Q: What is the target?

A: An S-protein homolog from Handroanthus impetiginosus, possibly just one domain of it.

Q: Here is its sequence: MAHILKKSVLFFLLYQFFFLQPMAKKCFLTDRFEVHVLNALPPNSPPLFAHCASGDDDLGNRTLSYPNQEFHWSFCESILHNTFFFCTLSWGPKHTYLIAYKSGWNSKCPSFVCTFAAKTDGIYFSGEIPVALKKVINW

And the starting antibody Fv: VH: EVQLVQSGAEVKKPGESLRISCKGSGYTFTGYYITWVRQMPGKGLEWMGRIDPYNSKTNYSPSFQGHVTISADKSISTAYLQWSSLKASDTAMYYCARDNEFLLGVFEYWGQGTLVTVSS VL: DIQMTQSPSSLSASVGDRVTITCRASQSIGSLLNWYQQKPGKAPKLLIYAASTLQSGVPSRFSGSGSGTDFTLTISSLQPEDFATYYCQQGYDSSGITFGQGTKVEIK

The two are predicted to dock like this:
């Protein structure tokens, strides 16, 4: 009885892991994407400030004070394929603007996760998991 | 190697239609905006507008809105600039350019240009 | 529209000279200012973006500076291949992108 119940619980948990997580987060007729903005700066650096928005959503001002601190958001790709997010990033006297996502980035983010990391010399990007960062913007 | 290859020079008469092309290669065409720029003889550069080839969404400069049509065929990695009725004032060099992957309005790669001559 | 005014319209300089070209925006554009080089019969080539960031493959004698409304392109030691027309371009208004009128640099 207890041994059978343990096997049933394990099966349920495996079912949750394999089958329910993706379905619980599925978008209607489109893919779900997630974008991360990561502080990859050295210890004791000035804070990284980030402000990201689309036409419909303003994600607010974010302060990332510590190495490896991040924020992220997820969204459903628009049925009209017109999704678009911008970010401004500031670090001390340095600042930049970037496209954080636009429709068609299935090719850039095959994992459905797009990661931007601020380093001392610029902004790095990975669309893979595990993350494989490459520099895409100089400060 | 990223390349933008434009169609050849055109000699046209006023009132004729024209479509010129810009074919992208060496990158994922639908991942980047394509911009069109006009340069009239002896003059500077003028931004005409852009297209997102993924969804065909366009943005036009107010000076060109209603005067040209920007389009794309993503199945052949090609963007187009089109006039339904050319004017002599359309005589110019026309460039296509690709925006930076992440920086909108930064034109990293340019086509070789298409000279359009419109004369009676 | 954001008007971009370059100065001078043309200049003549000797090889080895320091050359400075200025660009003024009619309103603040932050640092969203790009510089292009165009040689006769050729497409423009991006030199500098975001006011001061050198594009990959561009010689280090080119530099940019400025923010807000006033921007400068500097060529530290002019070379014969730098004969060209130079354009600034604002990317701040993505629906109304504009270029300066150009600066022609002639080698003496």
């Amino acid at each position: 009885m207890a041994h059978i119940l343990k096997k049933s619980v394990l099966f349920f948990l495996l079912y949750q892991f394999f089958f329910l997580q993706p379905m619980a987060k599925k978008c209607f007729l489109t893919d779900r994407f997630e974008v991360h903005v990561l502080n990859a700066l050295p210890p004791n650096s000035p804070p990284l400030f980030a402000h990201c928005a689309s036409g419909d959503d303003d994600l607010g001002n974010r302060t990332l004070s510590y190495p490896n601190q991040e924020f992220h958001w997820s969204f459903c790709e628009s049925i009209l394929h017109n999704t678009f997010f911008f970010c401004t990033l500031s670090w001390g006297p340095k600042h930049t603007y970037l496209i954080a996502y636009k429709s068609g980035w299935n090719s850039k983010c095959p994992s459905f996760v797009c990661t931007f990391a601020a380093k001392t010399d610029g902004i790095y990007f990975s669309g893979e998991i595990p993350v494989a960062l490459k520099k895409v913007i100089n400060w | 190697e990223v390349q933008l290859v434009q169609s050849g020079a055109e000699v046209k008469k006023p009132g004729e239609s024209l479509r010129i092309s810009c074919k992208g290669s060496g990158y994922t065409f639908t991942g980047y905006y394509i911009t069109w720029v006009r340069q009239m003889p002896g003059k500077g550069l003028e931004w005409m507008g852009r297209i997102d080839p993924y969804n065909s969404k366009t943005n036009y400069s107010p000076s060109f809105q209603g005067h040209v049509t920007i389009s794309a065929d993503k199945s052949i990695s090609t963007a187009y600039l089109q006039w339904s009725s050319l004017k002599a004032s359309d005589t110019a060099m026309y460039y296509c350019a690709r925006d930076n992957e992440f920086l909108l309005g930064v034109f990293e790669y340019w086509g070789q240009g298409t000279l359009v001559t419109v004369s009676s | 529209d954001i008007q971009m005014t370059q100065s001078p319209s043309s200049l003549s300089a000797s090889v080895g000279d320091r050359v400075t070209i200025t660009c003024r925006a009619s309103q603040s554009i932050g640092s969203l200012l790009n510089w292009y080089q165009q040689k006769p019969g050729k497409a423009p080539k991006l030199l500098i973006y975001a006011a001061s960031t050198l594009q990959s493959g561009v010689p280090s004698r080119f530099s940019g500076s400025g923010s807000g409304t006033d921007f400068t392109l500097t060529i530290s030691s002019l070379q014969p291949e730098d004969f060209a027309t130079y354009y600034c371009q604002q990317g701040y208004d993505s629906s109304g992108i504009t270029f300066g009128q150009g600066t022609k640099v002639e080698i003496k």

Where is the site?

A: On strands bearing Phe84, Tyr97, Ile99, Lys102 and Val136, and a loop running through Trp105 and Lys108. Target residues have no prefix, while H: and L: mark the binder's heavy and light chains, each numbered sequentially. Every structure and outcome here is computed, with no measured affinity behind it.

Q: H:Gly31 grazes Lys102, Trp105 and Lys108; H:Leu104 grazes Phe84, Tyr97 and Ile99; L:Leu54 grazes Asn138. Suppose someone swapped in H:Gly31 to Asn, H:Leu104 to Lys and L:Leu54 to Gly. Would that be an upgrade?

A: No, a large predicted downgrade. H:Asn31 hydrogen-bonds to Ser107, but H:Lys104 lies against Phe84 and Ile99, and L:Gly54 loses contact. A charge on that greasy patch may be costly, though no change is isolated. The starting design remains the parent, meaning the best so far.

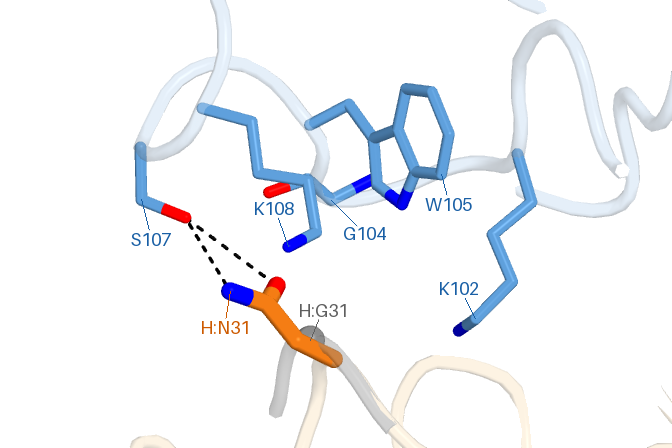
H:Gly31 to Asn near target Lys102, Trp105, Ser107 and Lys108, with the old residue gray, the new orange and the target blue. Dashes in these pictures mark polar contacts in a single prediction; the discussion ignores those that don't recur across predictions.

Q: H:Tyr32, in CDR-H1, lightly touches Lys102 and Lys108. Tighter or looser binding after H:Tyr32 to Phe?

A: Neither, really, as modelled, so the parent stays. The pose shifts: H:Phe32 rests on Val136 and H:Asn100 bonds to its backbone, while H:Asp52 loses its salt bridge to Lys102. Gains and losses seem to cancel.

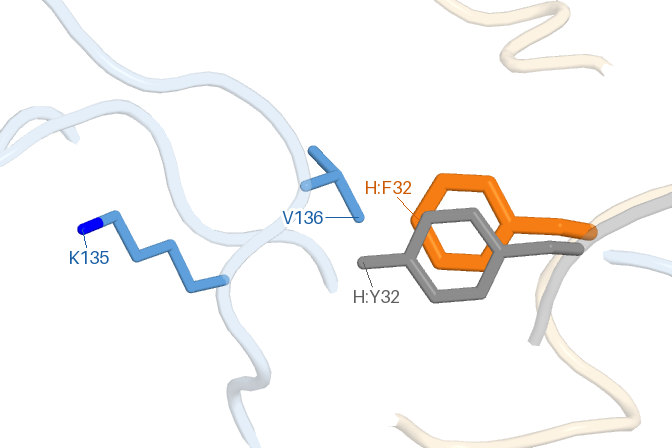
H:Tyr32 to Phe by Lys135 and Val136, with the old binder overlaid on the new pose.

Q: The parent retains that salt bridge from CDR-H2. Assume H:Asp52 to Ser were introduced. Is binding predicted to drop?

A: Yes, sharply, and no reliable pose emerges. The acid may matter beside this lysine-bearing surface, but the bridge alone cannot explain it, since the previous variant lost it harmlessly.

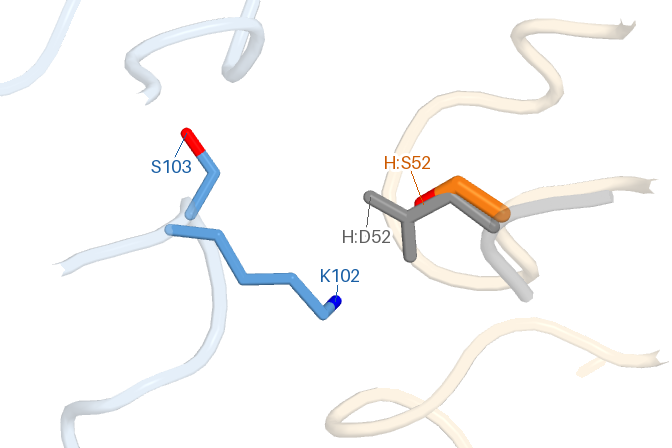
H:Asp52 to Ser near Lys102 and Ser103, placed on the parent's pose.

Q: H:Thr28 brushes Ser107, H:Tyr32 brushes the two lysines, and L:Leu32 sits against Tyr97. Are H:Thr28 to Ile, H:Tyr32 to Phe and L:Leu32 to Phe together bad news?

A: No, good news in the prediction, and this becomes the parent. In a shifted pose, H:Ile28 meets Lys134, H:Phe32 meets Val136, and L:Phe32 spans Phe86 and Tyr97. H:Asp52 trades Lys102 for a hydrogen bond to Ser107. Added nonpolar contact probably helps, though H:Phe32 alone was not enough.

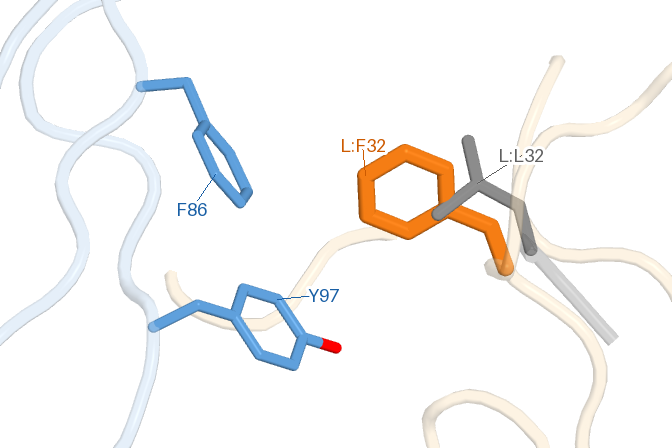
L:Leu32 to Phe beside Phe86 and Tyr97, with the old binder overlaid on the new pose.

Q: H:Phe102, in CDR-H3, pairs backbones with Ile99 and nestles among Trp105, Lys108, Phe116, Phe125, Val136 and Ile137. Is the binder worse after H:Phe102 to Thr?

A: Yes, it is predicted to bind far worse, with no dependable pose. Threonine is presumably too small and polar to fill that hydrophobic pocket.

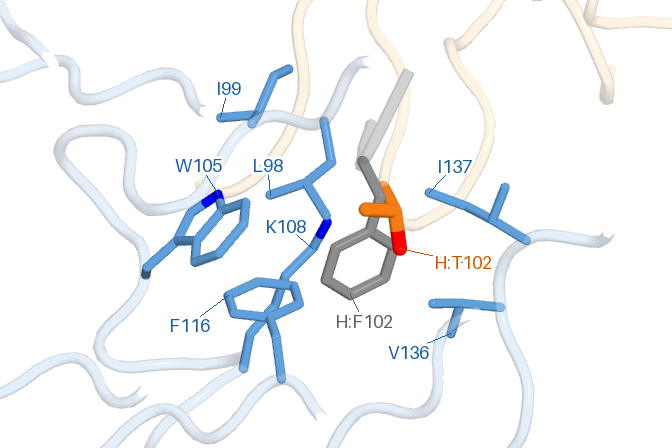
H:Phe102 to Thr amid Ile99, Trp105, Phe116, Val136 and Ile137.

Q: Its neighbour H:Glu101 lies along Lys108 and forms a salt bridge with it. State whether H:Glu101 to Leu is favourable or unfavourable.

A: Favourable, as computed, and it is carried forward. H:Leu101 contacts both Trp105 and Lys108, while H:Asp52 takes over the salt bridge and the H:Thr30 backbone bonds to Lys108. Leucine likely suits the tryptophan ring and the lysine's hydrocarbon stem, with the charge satisfied elsewhere.

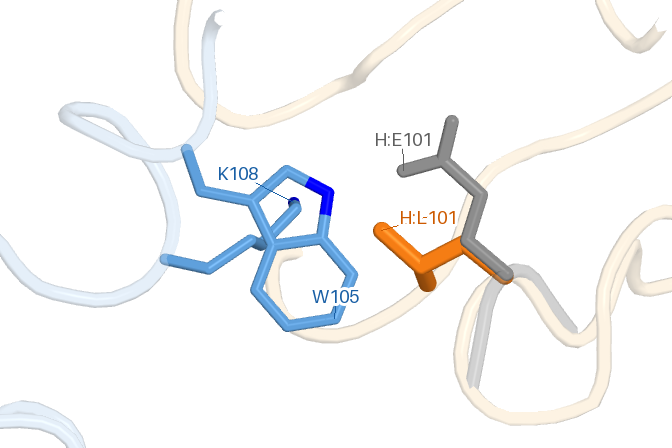
H:Glu101 to Leu beside Trp105 and Lys108.

Q: H:Asn100 hydrogen-bonds to the Val136 backbone. Would H:Asn100 to Tyr be an upgrade?

A: No, a steep predicted downgrade, without a trustworthy pose. The ring probably cannot fit where the small amide meets the strand.

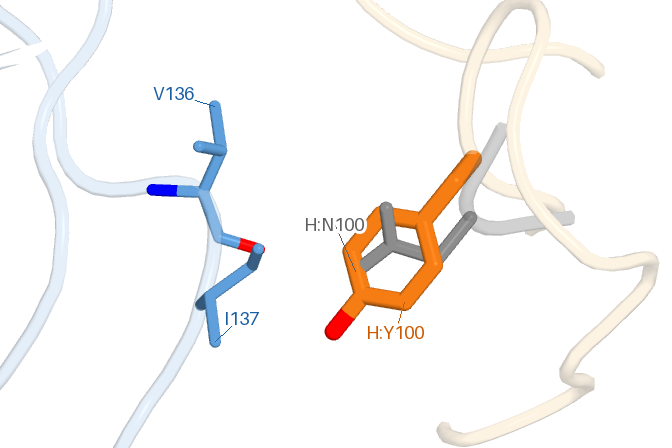
H:Asn100 to Tyr near Val136 and Ile137, placed on the parent's pose.

Q: H:Asp52 now engages Ser107 and Lys108. Tighter or looser after H:Asp52 to Asn?

A: Much looser, by prediction, and the pose is uncertain. Asparagine has nearly the same shape, which suggests the negative charge matters.

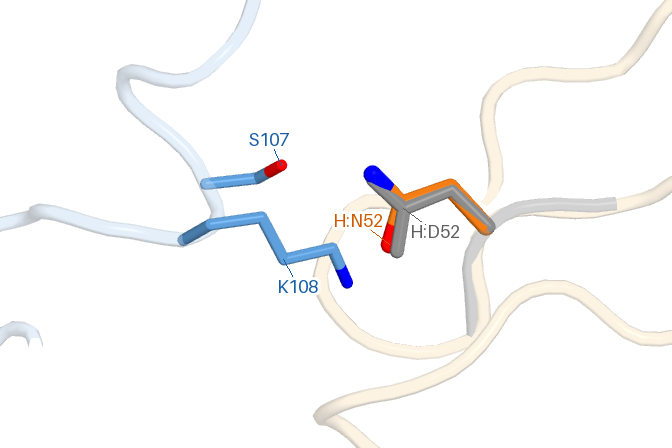
H:Asp52 to Asn near Ser107 and Lys108, placed on the parent's pose.

Q: Assume H:Asn100 to Phe were introduced at that contact with the Val136 backbone. Is binding predicted to drop?

A: Yes, heavily, with no settled pose. Tyrosine's hydroxyl was apparently not the issue; bulk or the missing amide fits both results.

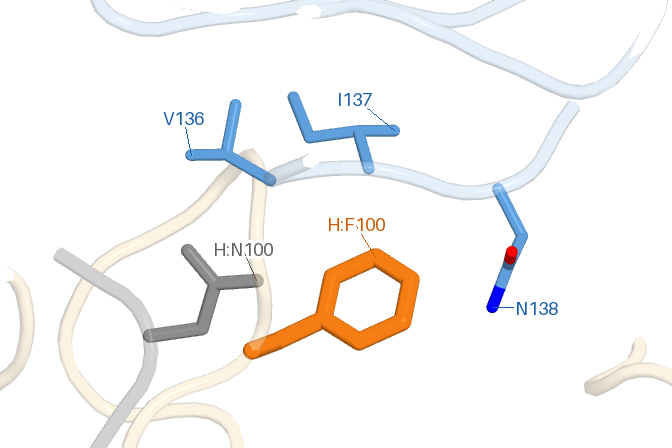
H:Asn100 to Phe near Val136, Ile137 and Asn138, placed on the parent's pose.

Q: H:Gly31 skims Lys108, while H:Gly105 and L:Gly96 make no lasting target contact. Are H:Gly31 to Asp, H:Gly105 to Ser and L:Gly96 to Ser bad news?

A: No, predicted good news, and all three join the parent. H:Asp31 still only skims Lys108 and neither serine holds the target, so contacts don't explain the gain. Stiffer loops or attraction to the lysine are possibilities.

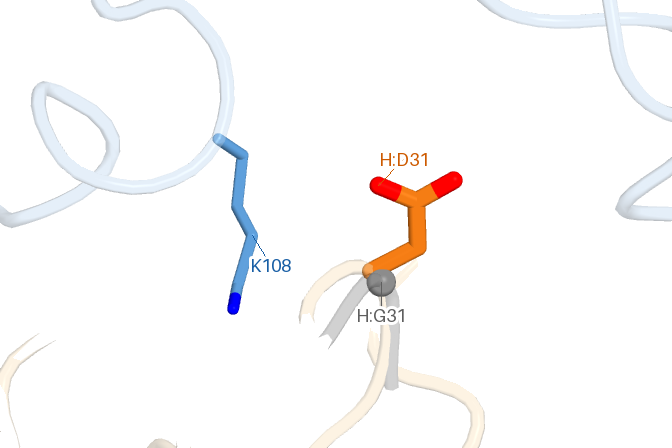
H:Gly31 to Asp beside Lys108.

Q: H:Asp52 still holds Ser107 and Lys108. Is the binder worse after H:Asp52 to Gln?

A: Yes, far worse in the model. H:Gln52 merely brushes Ser107, the salt bridge goes, and H:Tyr33 and H:Tyr54 slip off Lys108 and Pro110. Again, a neutral side chain seems unable to replace the acid.

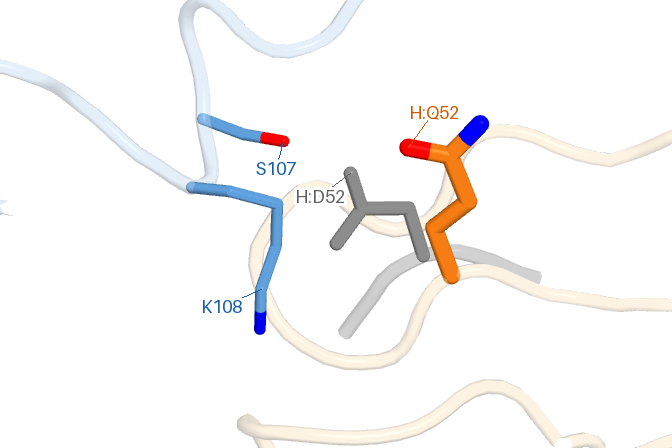
H:Asp52 to Gln beside Ser107 and Lys108.

Q: Besides that H:Asp52 pairing, H:Phe32 rests on Val136, and H:Leu103 contacts Tyr97 and Ile137, with a backbone hydrogen bond to Tyr97. Are H:Phe32 to Thr, H:Asp52 to Asn and H:Leu103 to Phe favourable or unfavourable?

A: Strongly unfavourable, as predicted, leaving no credible pose. H:Asn52 was already damaging alone, so this says little about the other two.

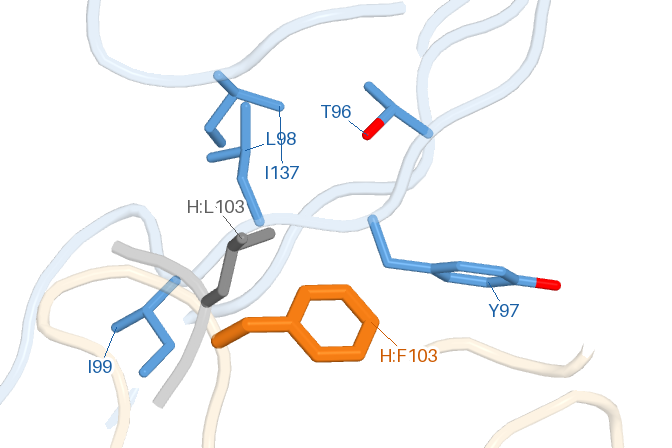
H:Leu103 to Phe near Tyr97, Ile99 and Ile137.

Q: H:Leu104 touches Phe84, Ile99 and Lys102; L:Phe32 touches Phe86; L:Ser94 grazes Lys102. Suppose someone swapped in H:Leu104 to Phe, L:Phe32 to Leu and L:Ser94 to Asn. An upgrade?

A: No, a major computed downgrade, even though L:Asn94 hydrogen-bonds to Lys102. H:Phe104 keeps Phe84 and Ile99 but loses Lys102, and L:Leu32 touches Tyr97 instead of Phe86. A poorer nonpolar fit is plausible, but the blame cannot be divided.

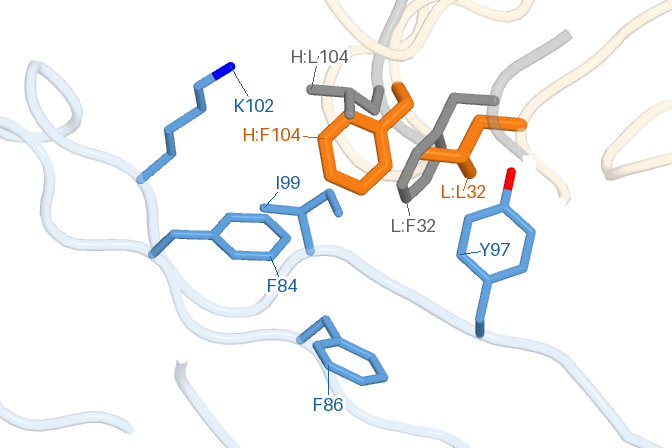
H:Leu104 to Phe and L:Phe32 to Leu near Phe84, Phe86, Tyr97, Ile99 and Lys102.

Q: H:Asp31 skims Lys108, H:Phe32 meets Val136, and H:Leu101 covers Trp105 and Lys108. Tighter or looser after H:Asp31 to Gly, H:Phe32 to Tyr and H:Leu101 to Glu?

A: Far looser, as modelled. H:Tyr32 bonds to the Val136 backbone, and H:Glu101 regains the Lys108 salt bridge, but H:Asp52 loses it and position 101 no longer covers Trp105. That fits the earlier preference for leucine, though the other reversions may contribute.

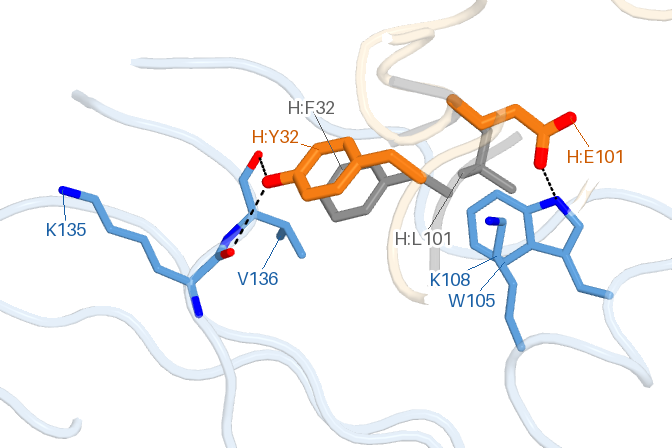
H:Leu101 to Glu and H:Phe32 to Tyr near Trp105, Lys108 and Val136.

Q: H:Asn100 bonds to Val136, H:Leu101 covers Trp105 and Lys108, and L:Ser95 has no stable contact. With H:Asn100 to Lys, H:Leu101 to Glu and L:Ser95 to Thr, is binding predicted to drop?

A: Yes, greatly. The binder adopts a different pose, in which none of the three holds the target. Losing two adjacent CDR-H3 contacts probably unseats the loop.

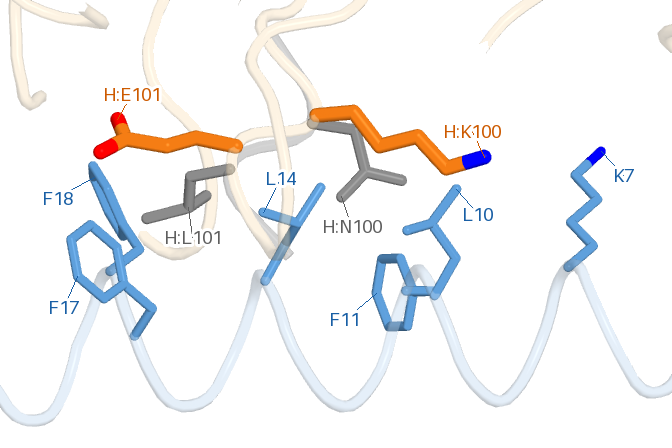
H:Leu101 to Glu and H:Asn100 to Lys with target Lys7, Leu10, Phe11 and Leu14, the old binder overlaid on the new pose.

Q: H:Asn55 brushes Ser107, H:Phe102 fills its pocket and pairs with Ile99, and L:Ala50 contacts Tyr97. Are H:Asn55 to Arg, H:Phe102 to Pro and L:Ala50 to Ser bad news?

A: Yes, very bad news in the prediction, with no convincing pose. Proline is the main suspect, lacking both an aromatic ring and a backbone NH, but it is not tested alone.

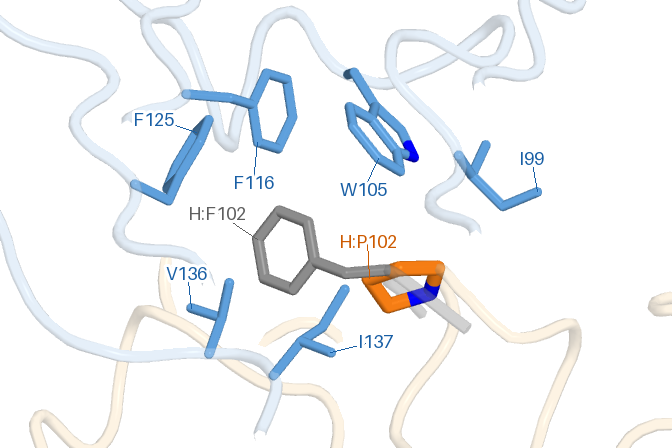
H:Phe102 to Pro among Ile99, Trp105, Phe116 and Phe125, placed on the parent's pose.

Q: L:Ser94, in CDR-L3, just reaches Lys102. Is the binder worse after L:Ser94 to Gly?

A: No, it is predicted to bind about the same, so the parent stays. That faint contact disappears and L:Phe32 picks up Tyr97. The serine seems to contribute little.

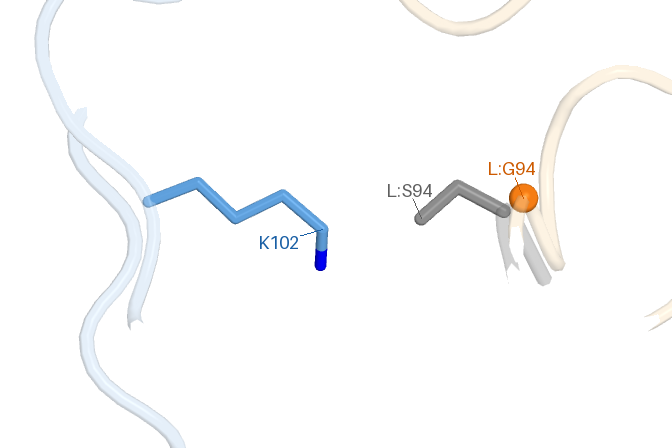
L:Ser94 to Gly near Lys102.

Q: Which design comes out best?

A: The one carrying H:Ile28, H:Asp31, H:Phe32, H:Leu101, H:Ser105, L:Phe32 and L:Ser96. It has a confidently modelled interface and is predicted to bind far better than the start.

Its sequence: VH: EVQLVQSGAEVKKPGESLRISCKGSGYIFTDFYITWVRQMPGKGLEWMGRIDPYNSKTNYSPSFQGHVTISADKSISTAYLQWSSLKASDTAMYYCARDNLFLLSVFEYWGQGTLVTVSS VL: DIQMTQSPSSLSASVGDRVTITCRASQSIGSFLNWYQQKPGKAPKLLIYAASTLQSGVPSRFSGSGSGTDFTLTISSLQPEDFATYYCQQGYDSSSITFGQGTKVEIK

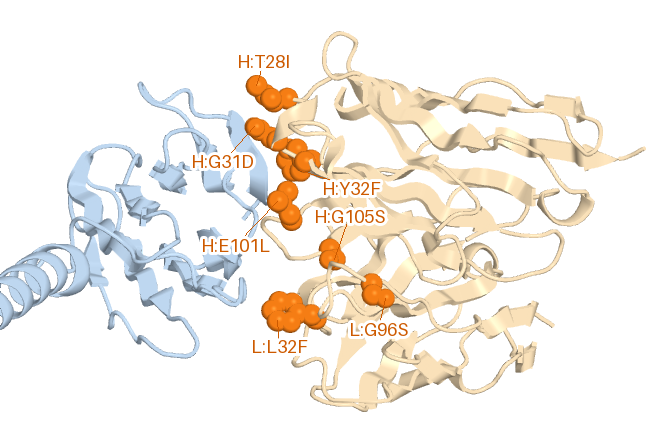
The final complex, target pale blue and binder pale orange, with side chains that differ from the start as orange spheres.

Q: What does this target want from a binder?

A: The predictions favour a largely hydrophobic CDR-H3: an aromatic H:Phe102 in the pocket, backbone-paired with Ile99, and H:Leu101 against Trp105 and Lys108. They also favour two short polar side chains, H:Asn100 at the Val136 backbone and the acidic H:Asp52 at Ser107 and Lys108. H:Leu103, H:Leu104, H:Ile28, H:Phe32 and L:Phe32 add nonpolar contact, though their individual worth is less certain.

They argue against shrinking H:Phe102, putting bulk at H:Asn100, neutralizing H:Asp52, or giving up nonpolar contact at H:Leu101 for a salt bridge.